A leucine on one strand of the target lies where two loops of the starting binder meet, with a small patch of hydrophobic side chains and serines around it. The target is an ArsR family transcriptional regulator from the Erythrobacter/Porphyrobacter group, possibly just one domain of it, and the binder is a 122-residue nanobody. Every structure and every shift in binding here comes from computation, not measurement.

Target sequence: MSLAAAAAAQLLTIQRLEVLQLLADQPSGSANDAALCEALNAMSHVVSRDRMRELLFWLQAQGALHVLDLRMSSGMIVATLTERGHDIARGRSRIAGVAAIDGREA

Starting nanobody: QVQLVESGGGLVQAGASLRLSCAASGSINSININVMGWYRQAPGKQRELVAAIDIGDGYTNYADSVKGRFTISRDRAKNMVYLQMNSLKPEDTAVYYCNFLEIRGLFVTSSWGQGTQVTVSS

Folding the sequences together gives this model.
Amino acid sequence: MSLAAAAAAQLLTIQRLEVLQLLADQPSGSANDAALCEALNAMSHVVSRDRMRELLFWLQAQGALHVLDLRMSSGMIVATLTERGHDIARGRSRIAGVAAIDGREA
Amino acid sequence: QVQLVESGGGLVQAGASLRLSCAASGSINSININVMGWYRQAPGKQRELVAAIDIGDGYTNYADSVKGRFTISRDRAKNMVYLQMNSLKPEDTAVYYCNFLEIRGLFVTSSWGQGTQVTVSS
Repeated sequence: MSLAAAAAAQLLTIQRLEVLQLLADQPSGSANDAALCEALNAMSHVVSRDRMRELLFWLQAQGALHVLDLRMSSGMIVATLTERGHDIARGRSRIAGVAAIDGREA
Repeated sequence: QVQLVESGGGLVQAGASLRLSCAASGSINSININVMGWYRQAPGKQRELVAAIDIGDGYTNYADSVKGRFTISRDRAKNMVYLQMNSLKPEDTAVYYCNFLEIRGLFVTSSWGQGTQVTVSS
């Protein structure tokens, strides 16, 4: 694996964590894909809407969130965090492919 | 805010049918995208989507595990949704929660019912 490929793989794990954290910060635990894209872009992580959808479906497959697919009606998908996703976002649990939180309190 | 009241749960044998109802009341704005649906949570498991319906256009979304057995429908005039559950299996045993999603541009808000128990014995 090249250094570029390794860095891209690490960035992907960080983006997955950031999506979970953004959802955990919402009172409803929910956000649509466009809102998540805007939030990641503001954090200097340029992510296309198609890429965001791939991230969300991957996280659903891990049980970290569930997706409501409205692409054929309102043109969006809505992600809602699960209890497992909340635990990952706050560093209480880990899964392969999502970056770890080094969140020890002082 | 939106309040949700579920009904129709109960104890049934495998293969039986049940119909769940959910009434929505409160501040409902039809200009926004409003999606109602059913989630369920079995003991020791996470809450999962069962079915959802866009109140405005009737578009539906189903979990793979219930496709062909469950049907969600809506009554727009009464702000009601129904879940017809046919061919029930013990694996369908869960507390079923009604959910109301309001989507306003980039913002999503969510309201939950208190849940209704469905128990399917073998």

Numbering runs sequentially along each chain, not by an antibody scheme. That leucine is the target's Leu68, touched by the binder's Val35 in CDR1 and Asn61 in CDR2. The binder's CDR3 reaches the target's Ser28, Asn32, Ala35, Met76 and Val78, while its framework Gln46 bonds near the target's Thr82. The starting design is our first running best.

## Positions 57 and 109

True or false: D57E+T109L binds the target less tightly than the running best. True, it is predicted to bind less tightly. In CDR2, the longer Glu57 rests against the target's Ser73, which Asp57 only grazed, but CDR3's Leu109 finds no steady partner. The binder's Tyr59 also leaves the target's Leu70, which may outweigh the packing gained nearby.

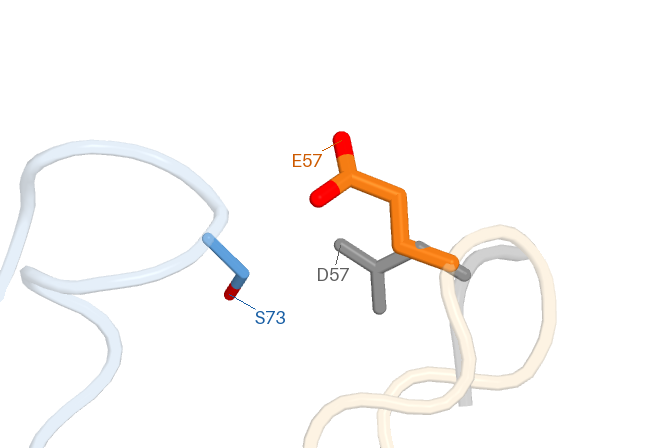
D57E beside Ser73, with the old side chain gray, the new one orange and target residues blue. In every panel, a dashed line is a polar contact in that particular model; the text follows the consensus of the predictions, so the two can differ.

## Histidine at 61

Would N61H boost affinity for the target? No, predicted affinity goes down. The binder's Asn61 lies against the target's Leu68 and hydrogen-bonds to the backbone of its Asp69. Histidine keeps neither contact and only brushes Asp69, perhaps because its ring fits the space poorly.

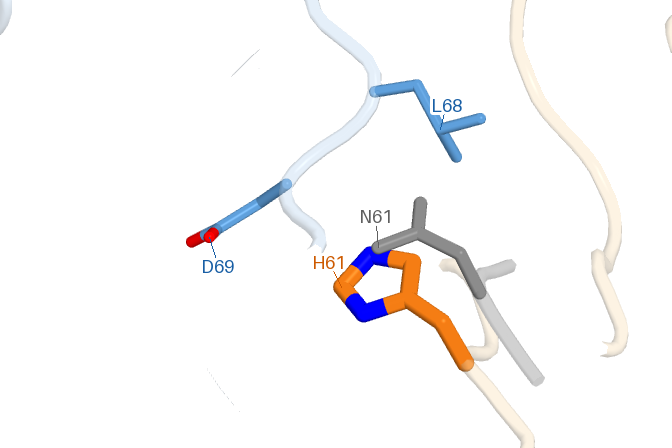
N61H with the target's Leu68 and Asp69.

## Polar residues in two loops

Can I33N+N34K+G56D be regarded as beneficial? No, the prediction is that it is detrimental. CDR1's Ile33 only skims the target's Ser74 and Met76, and positions 34 and 56 make no steady contact before or after. The cost may be indirect: the binder's Val35 slips off the target's Leu68, and Gln46 loses part of its hold.

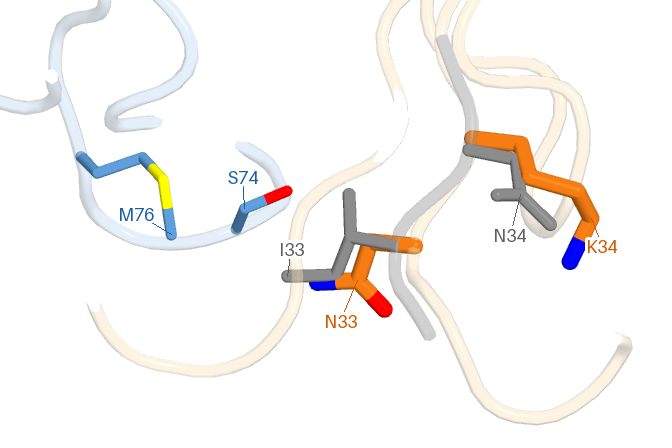
I33N and N34K near the target's Ser74 and Met76.

## Lysine at 57, alanine at 109

What does D57K+T109A do to the interaction? It loosens it, as modelled. Lys57 packs against the target's Ser73 and bonds to its backbone, while Ala109 stays marginal. Yet the binder's Tyr59 again parts from the target's Leu70, hinting that a long side chain at 57 disturbs its neighbour, though position 109 changes both times too.

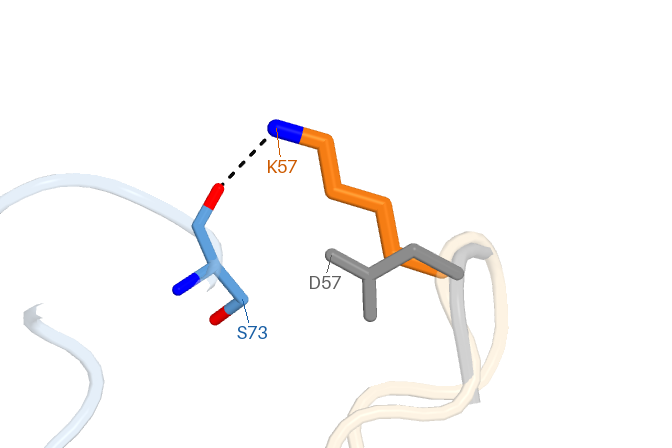
D57K with the target's Ser73.

## Larger residues at 35 and 108

Will V35M+V108F let the binder engage more strongly? No, it is expected to engage far less strongly. The binder's Val35 sits on the target's Leu68, and its Val108 nestles against the target's Ser30, Ala31 and Val78. The mutant yields no reliable pose. Crowding is plausible, but we cannot say at which position.

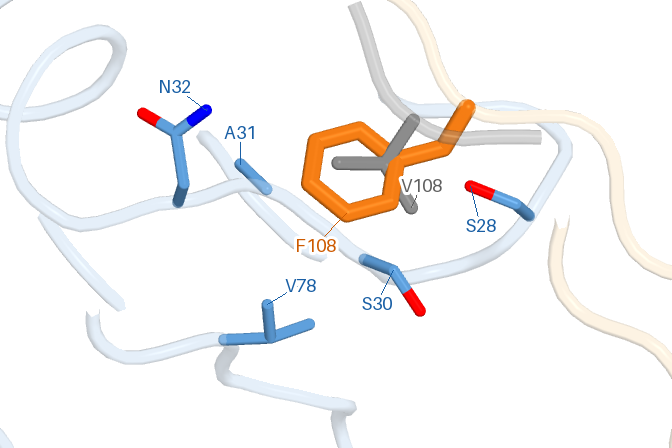
V108F with the target's Ser30, Ala31 and Val78.

## Arginine at 61

How does N61R stack up against the running best? It is predicted to fall behind. Arg61 keeps the backbone bond to the target's Asp69 and adds a salt bridge to it. However, it gives up the target's Leu68, and the binder's Gln46 lets go of the target's Thr82 and Arg84. An attractive charge pair apparently cannot cover those losses.

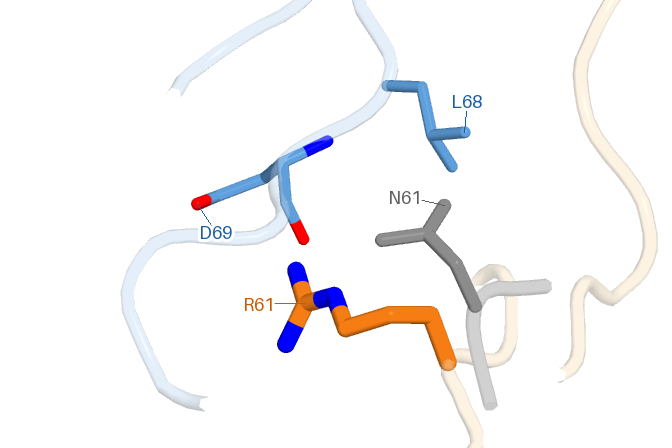
N61R with the target's Leu68 and Asp69.

## Glutamate at 61

True or false: N61E binds less tightly than the running best. True, according to the prediction. Glu61 retains the backbone bond but puts a negative charge beside the target's Asp69. Since both charges fare worse here, repulsion is unlikely to be the whole story. Histidine, arginine and glutamate are all larger than asparagine, and all abandon the target's Leu68.

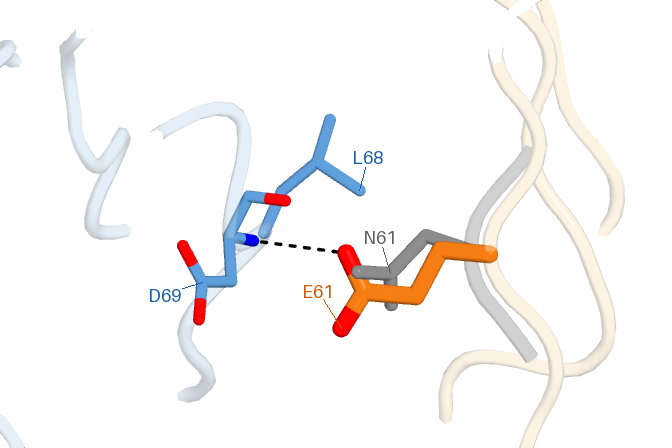
N61E with the target's Leu68 and Asp69.

## Along CDR2

Would A52I+Y59K+N61K raise affinity? No, computed affinity drops sharply. The binder's Ala52 only grazes the target's Leu68, but Tyr59 spreads its ring over the target's Leu70, Met72 and Ser73. No trustworthy complex emerges for the mutant. Losing that ring is a likely cost, though inseparable from the other two mutations.

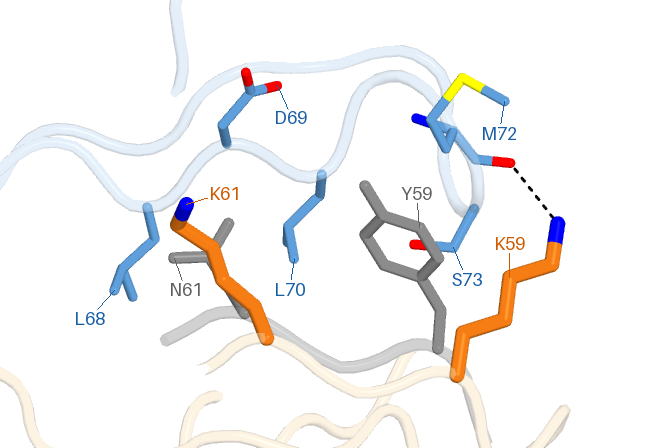
Y59K and N61K with the target's Leu68, Asp69, Leu70, Met72 and Ser73.

## Positions 106 and 108

Can L106D+V108I be regarded as beneficial? Yes, it is predicted to help, and this mutant becomes the running best. Ile108 keeps valine's backbone bond to the target's Ser28 and its packing on Ser30, Ala31 and Val78, perhaps filling the space better. Asp106 holds the target's Ala35 but loses Ala34 and approaches the like-charged Glu38. These contacts do not clearly explain the gain, and neither mutation can claim it alone.

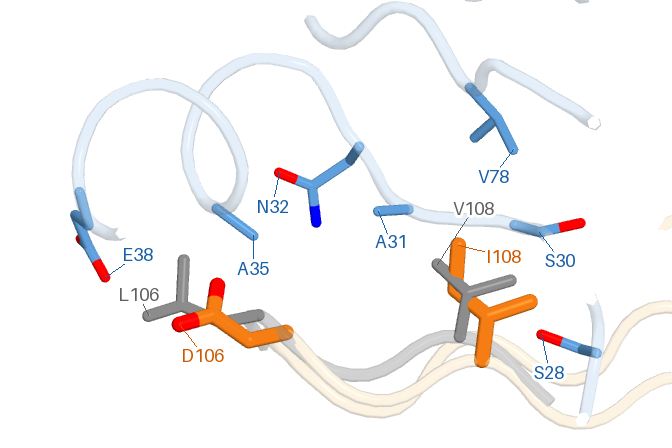
V108I and L106D with the target's Ser30, Ala31, Ala35, Glu38 and Val78.

## Proline and two charges

What does D57P+N61K+S110E do to the interaction? It is predicted to loosen it greatly. The binder's Asp57 and Ser110 hardly touch the target, whereas Asn61 contacts the target's Leu68 and Asp69. The mutant cannot be placed with confidence. Another long residue at 61 is suspect, but proline could also distort CDR2.

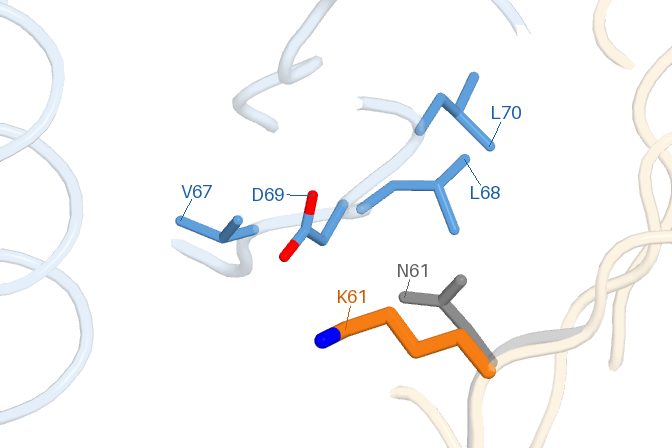
N61K, laid onto the earlier design's pose, with the target's Leu68 and Asp69.

## Positions 59, 103 and 106

Will Y59D+I103L+D106N make the binder engage more strongly? No, far less strongly in the model. Asp59 hydrogen-bonds to the target's Ser73, and Asn106 to its Glu38. But the tyrosine's cover over the target's Leu70 and Met72 is gone, Leu103 only brushes its Met76, and the binder's Gly105 loses its bond to the target's Asn32. New polar bonds seem a poor trade for that packing.

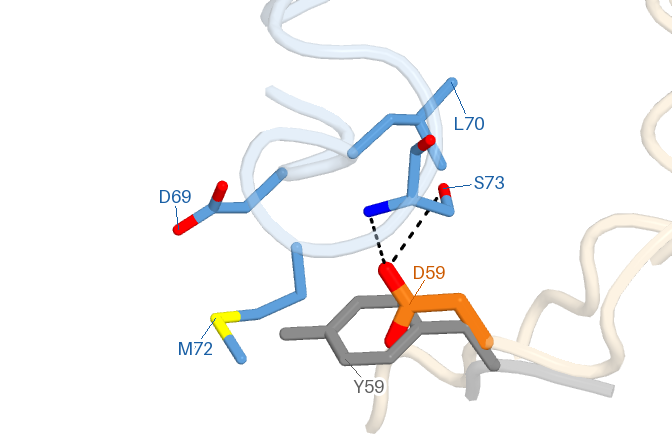
Y59D with the target's Leu70, Met72 and Ser73.

## A mutation in each loop

How does I33S+A52W+D106L compare with the running best? Its predicted binding lags behind. Trp52 covers the target's Leu68, Asp69 and Leu70, but the binder's Val35 and Asn61 leave Leu68, and its Tyr59 leaves Leu70. The big ring may simply displace existing contacts. Ser33 makes no steady contact, and Leu106 removes the like-charge pairing without rescuing the mutant.

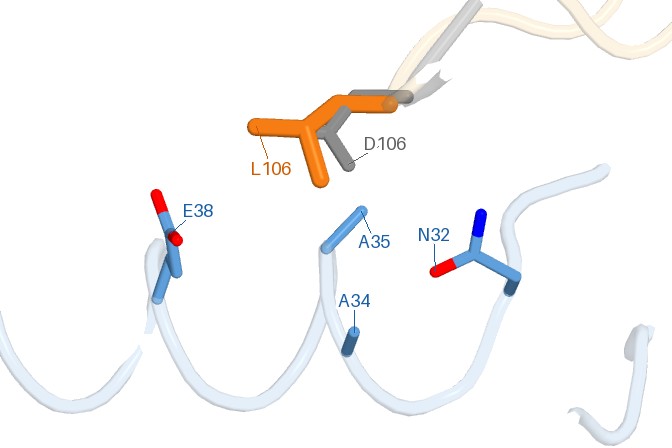
D106L with the target's Ala35 and Glu38.

## Leucine at 108

True or false: I108L binds less tightly than the running best. True, and the predicted loss is large. Leu108 keeps the same target partners as isoleucine, so those contacts do not explain it. Valine and isoleucine both branch at the beta carbon, and that shape may suit this spot or steady the binder's backbone.

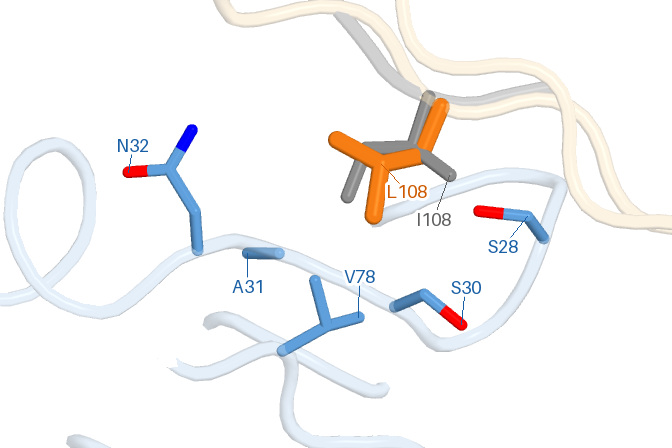
I108L with the target's Ser28, Ser30, Ala31 and Val78.

## Serine at 103

Would I103S improve affinity? No, predicted affinity falls steeply. CDR3's Ile103 packs against the target's Met76, and with serine there no convincing pose is found. This single mutation suggests that the methionine needs a substantial hydrophobic partner.

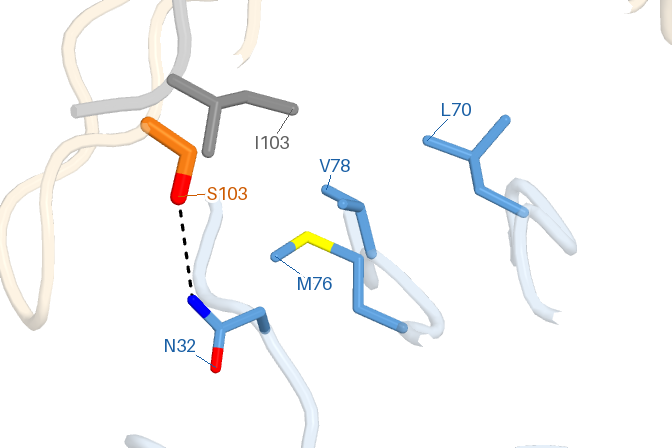
I103S with the target's Met76 and Val78.

## Positions 54, 61 and 110

Can D54N+N61V+S110L be counted as beneficial? Yes, the model favors it, and it is the new running best. Asn54 hydrogen-bonds to the target's Ser73 and Ser74, and the binder's Asp57 now bonds to Ser73 too. Compact Val61 stays on the target's Leu68 while giving up the Asp69 bond, and Leu110 touches only lightly. Each could contribute, so the credit stays with the set.

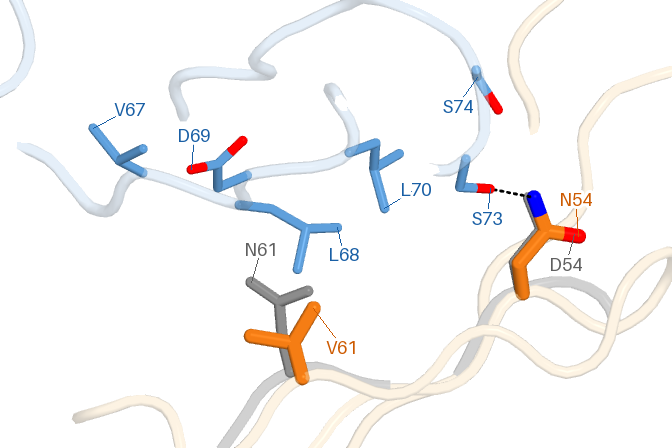
N61V and D54N with the target's Leu68, Asp69, Ser73 and Ser74.

## Tyrosine at 101

What does L101Y do to the interaction? It is predicted to tighten it, so this mutant takes over as the running best. CDR3's Leu101 barely reaches the target's Leu68 and Val78. Tyrosine packs against both and hydrogen-bonds to the target's Thr80, a natural fit for a ring with a polar tip. That seems to outweigh the binder's Val61 leaving Leu68 and its Asn54 releasing the target's Ser74.

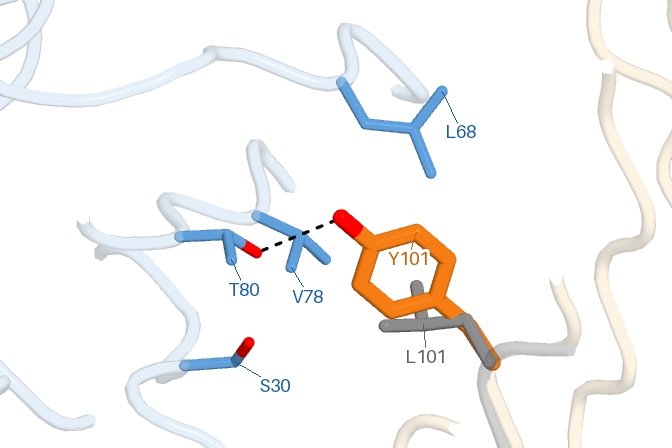
L101Y with the target's Leu68, Val78 and Thr80.

## Revisiting 54 and 106

Will N54D+D106L let the binder engage more strongly? No, less strongly, by prediction. Restoring these starting residues costs position 54 its bond to the target's Ser73, while Leu106 still rests on the target's Ala35. Relieving the like charge near the target's Glu38 again comes without a net gain, but either mutation could cause the loss.

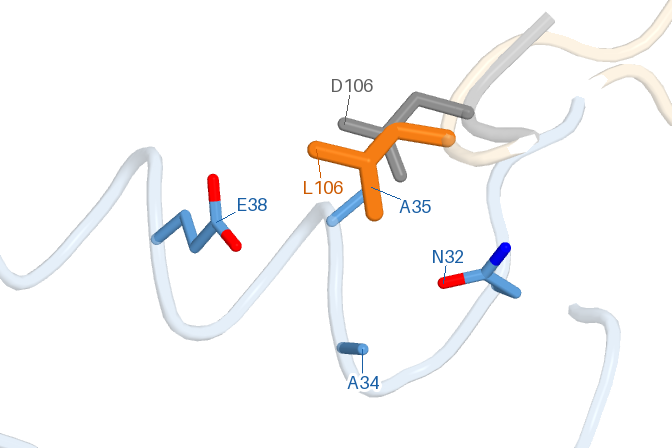
D106L with the target's Ala35 and Glu38.

## Aspartate at 109

How does T109D stack up against the running best? Predicted binding is roughly level, so the running best stands. The binder's Thr109 only grazes the target's Ser28, and aspartate makes no lasting contact, so there is probably little to lose.

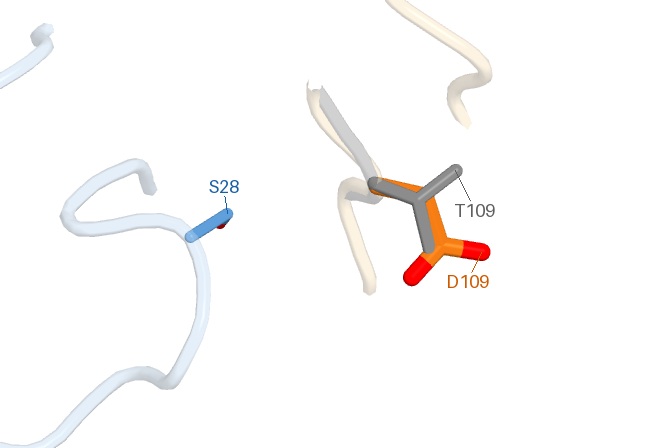
T109D near the target's Ser28.

## Serine at 54

True or false: N54S binds less tightly than the running best. False; computed binding is about equal, and Asn54 stays. Serine loses the hydrogen bond to the target's Ser73, so that bond appears dispensable. Its loss alone therefore probably does not explain N54D+D106L.

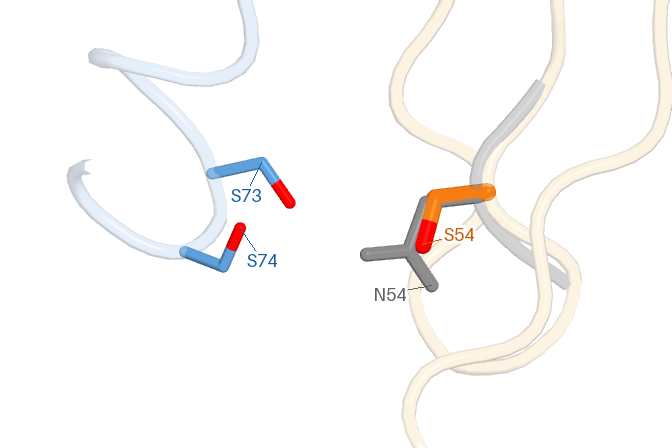
N54S with the target's Ser73 and Ser74.

## What the target wants

The best design overall carries D54N+N61V+L101Y+L106D+V108I+S110L. It is predicted to bind far better than the start, with a confidently modelled interface.

Final nanobody: QVQLVESGGGLVQAGASLRLSCAASGSINSININVMGWYRQAPGKQRELVAAINIGDGYTVYADSVKGRFTISRDRAKNMVYLQMNSLKPEDTAVYYCNFYEIRGDFITLSWGQGTQVTVSS

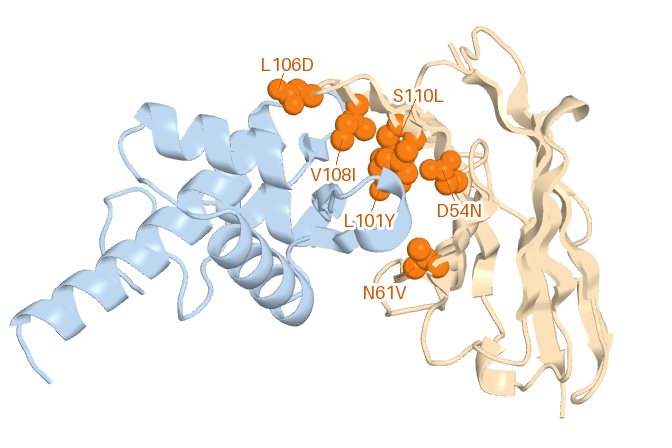
The final complex, with the target pale blue, the binder pale orange and side chains that differ from the start as orange spheres.

The predictions favor close-fitting cover of the target's hydrophobic patch. The clearest preferences are in CDR3: tyrosine at 101 for the target's Leu68, Val78 and Thr80, isoleucine at 103 for its Met76, and a beta-branched residue at 108 for its Ser30, Ala31 and Val78. The binder's Val35 on the target's Leu68 and Tyr59 across its Leu70 and Met72 also look worth keeping, although neither is changed alone.

Around that core, the predictions favor a compact residue at 61, accept asparagine or serine at 54, and tolerate aspartate at 106 and 109. They argue against leucine at 108, serine at 103, and large polar or charged residues at 61. Above all, they disfavor gaining a hydrogen bond or salt bridge at the expense of hydrophobic packing.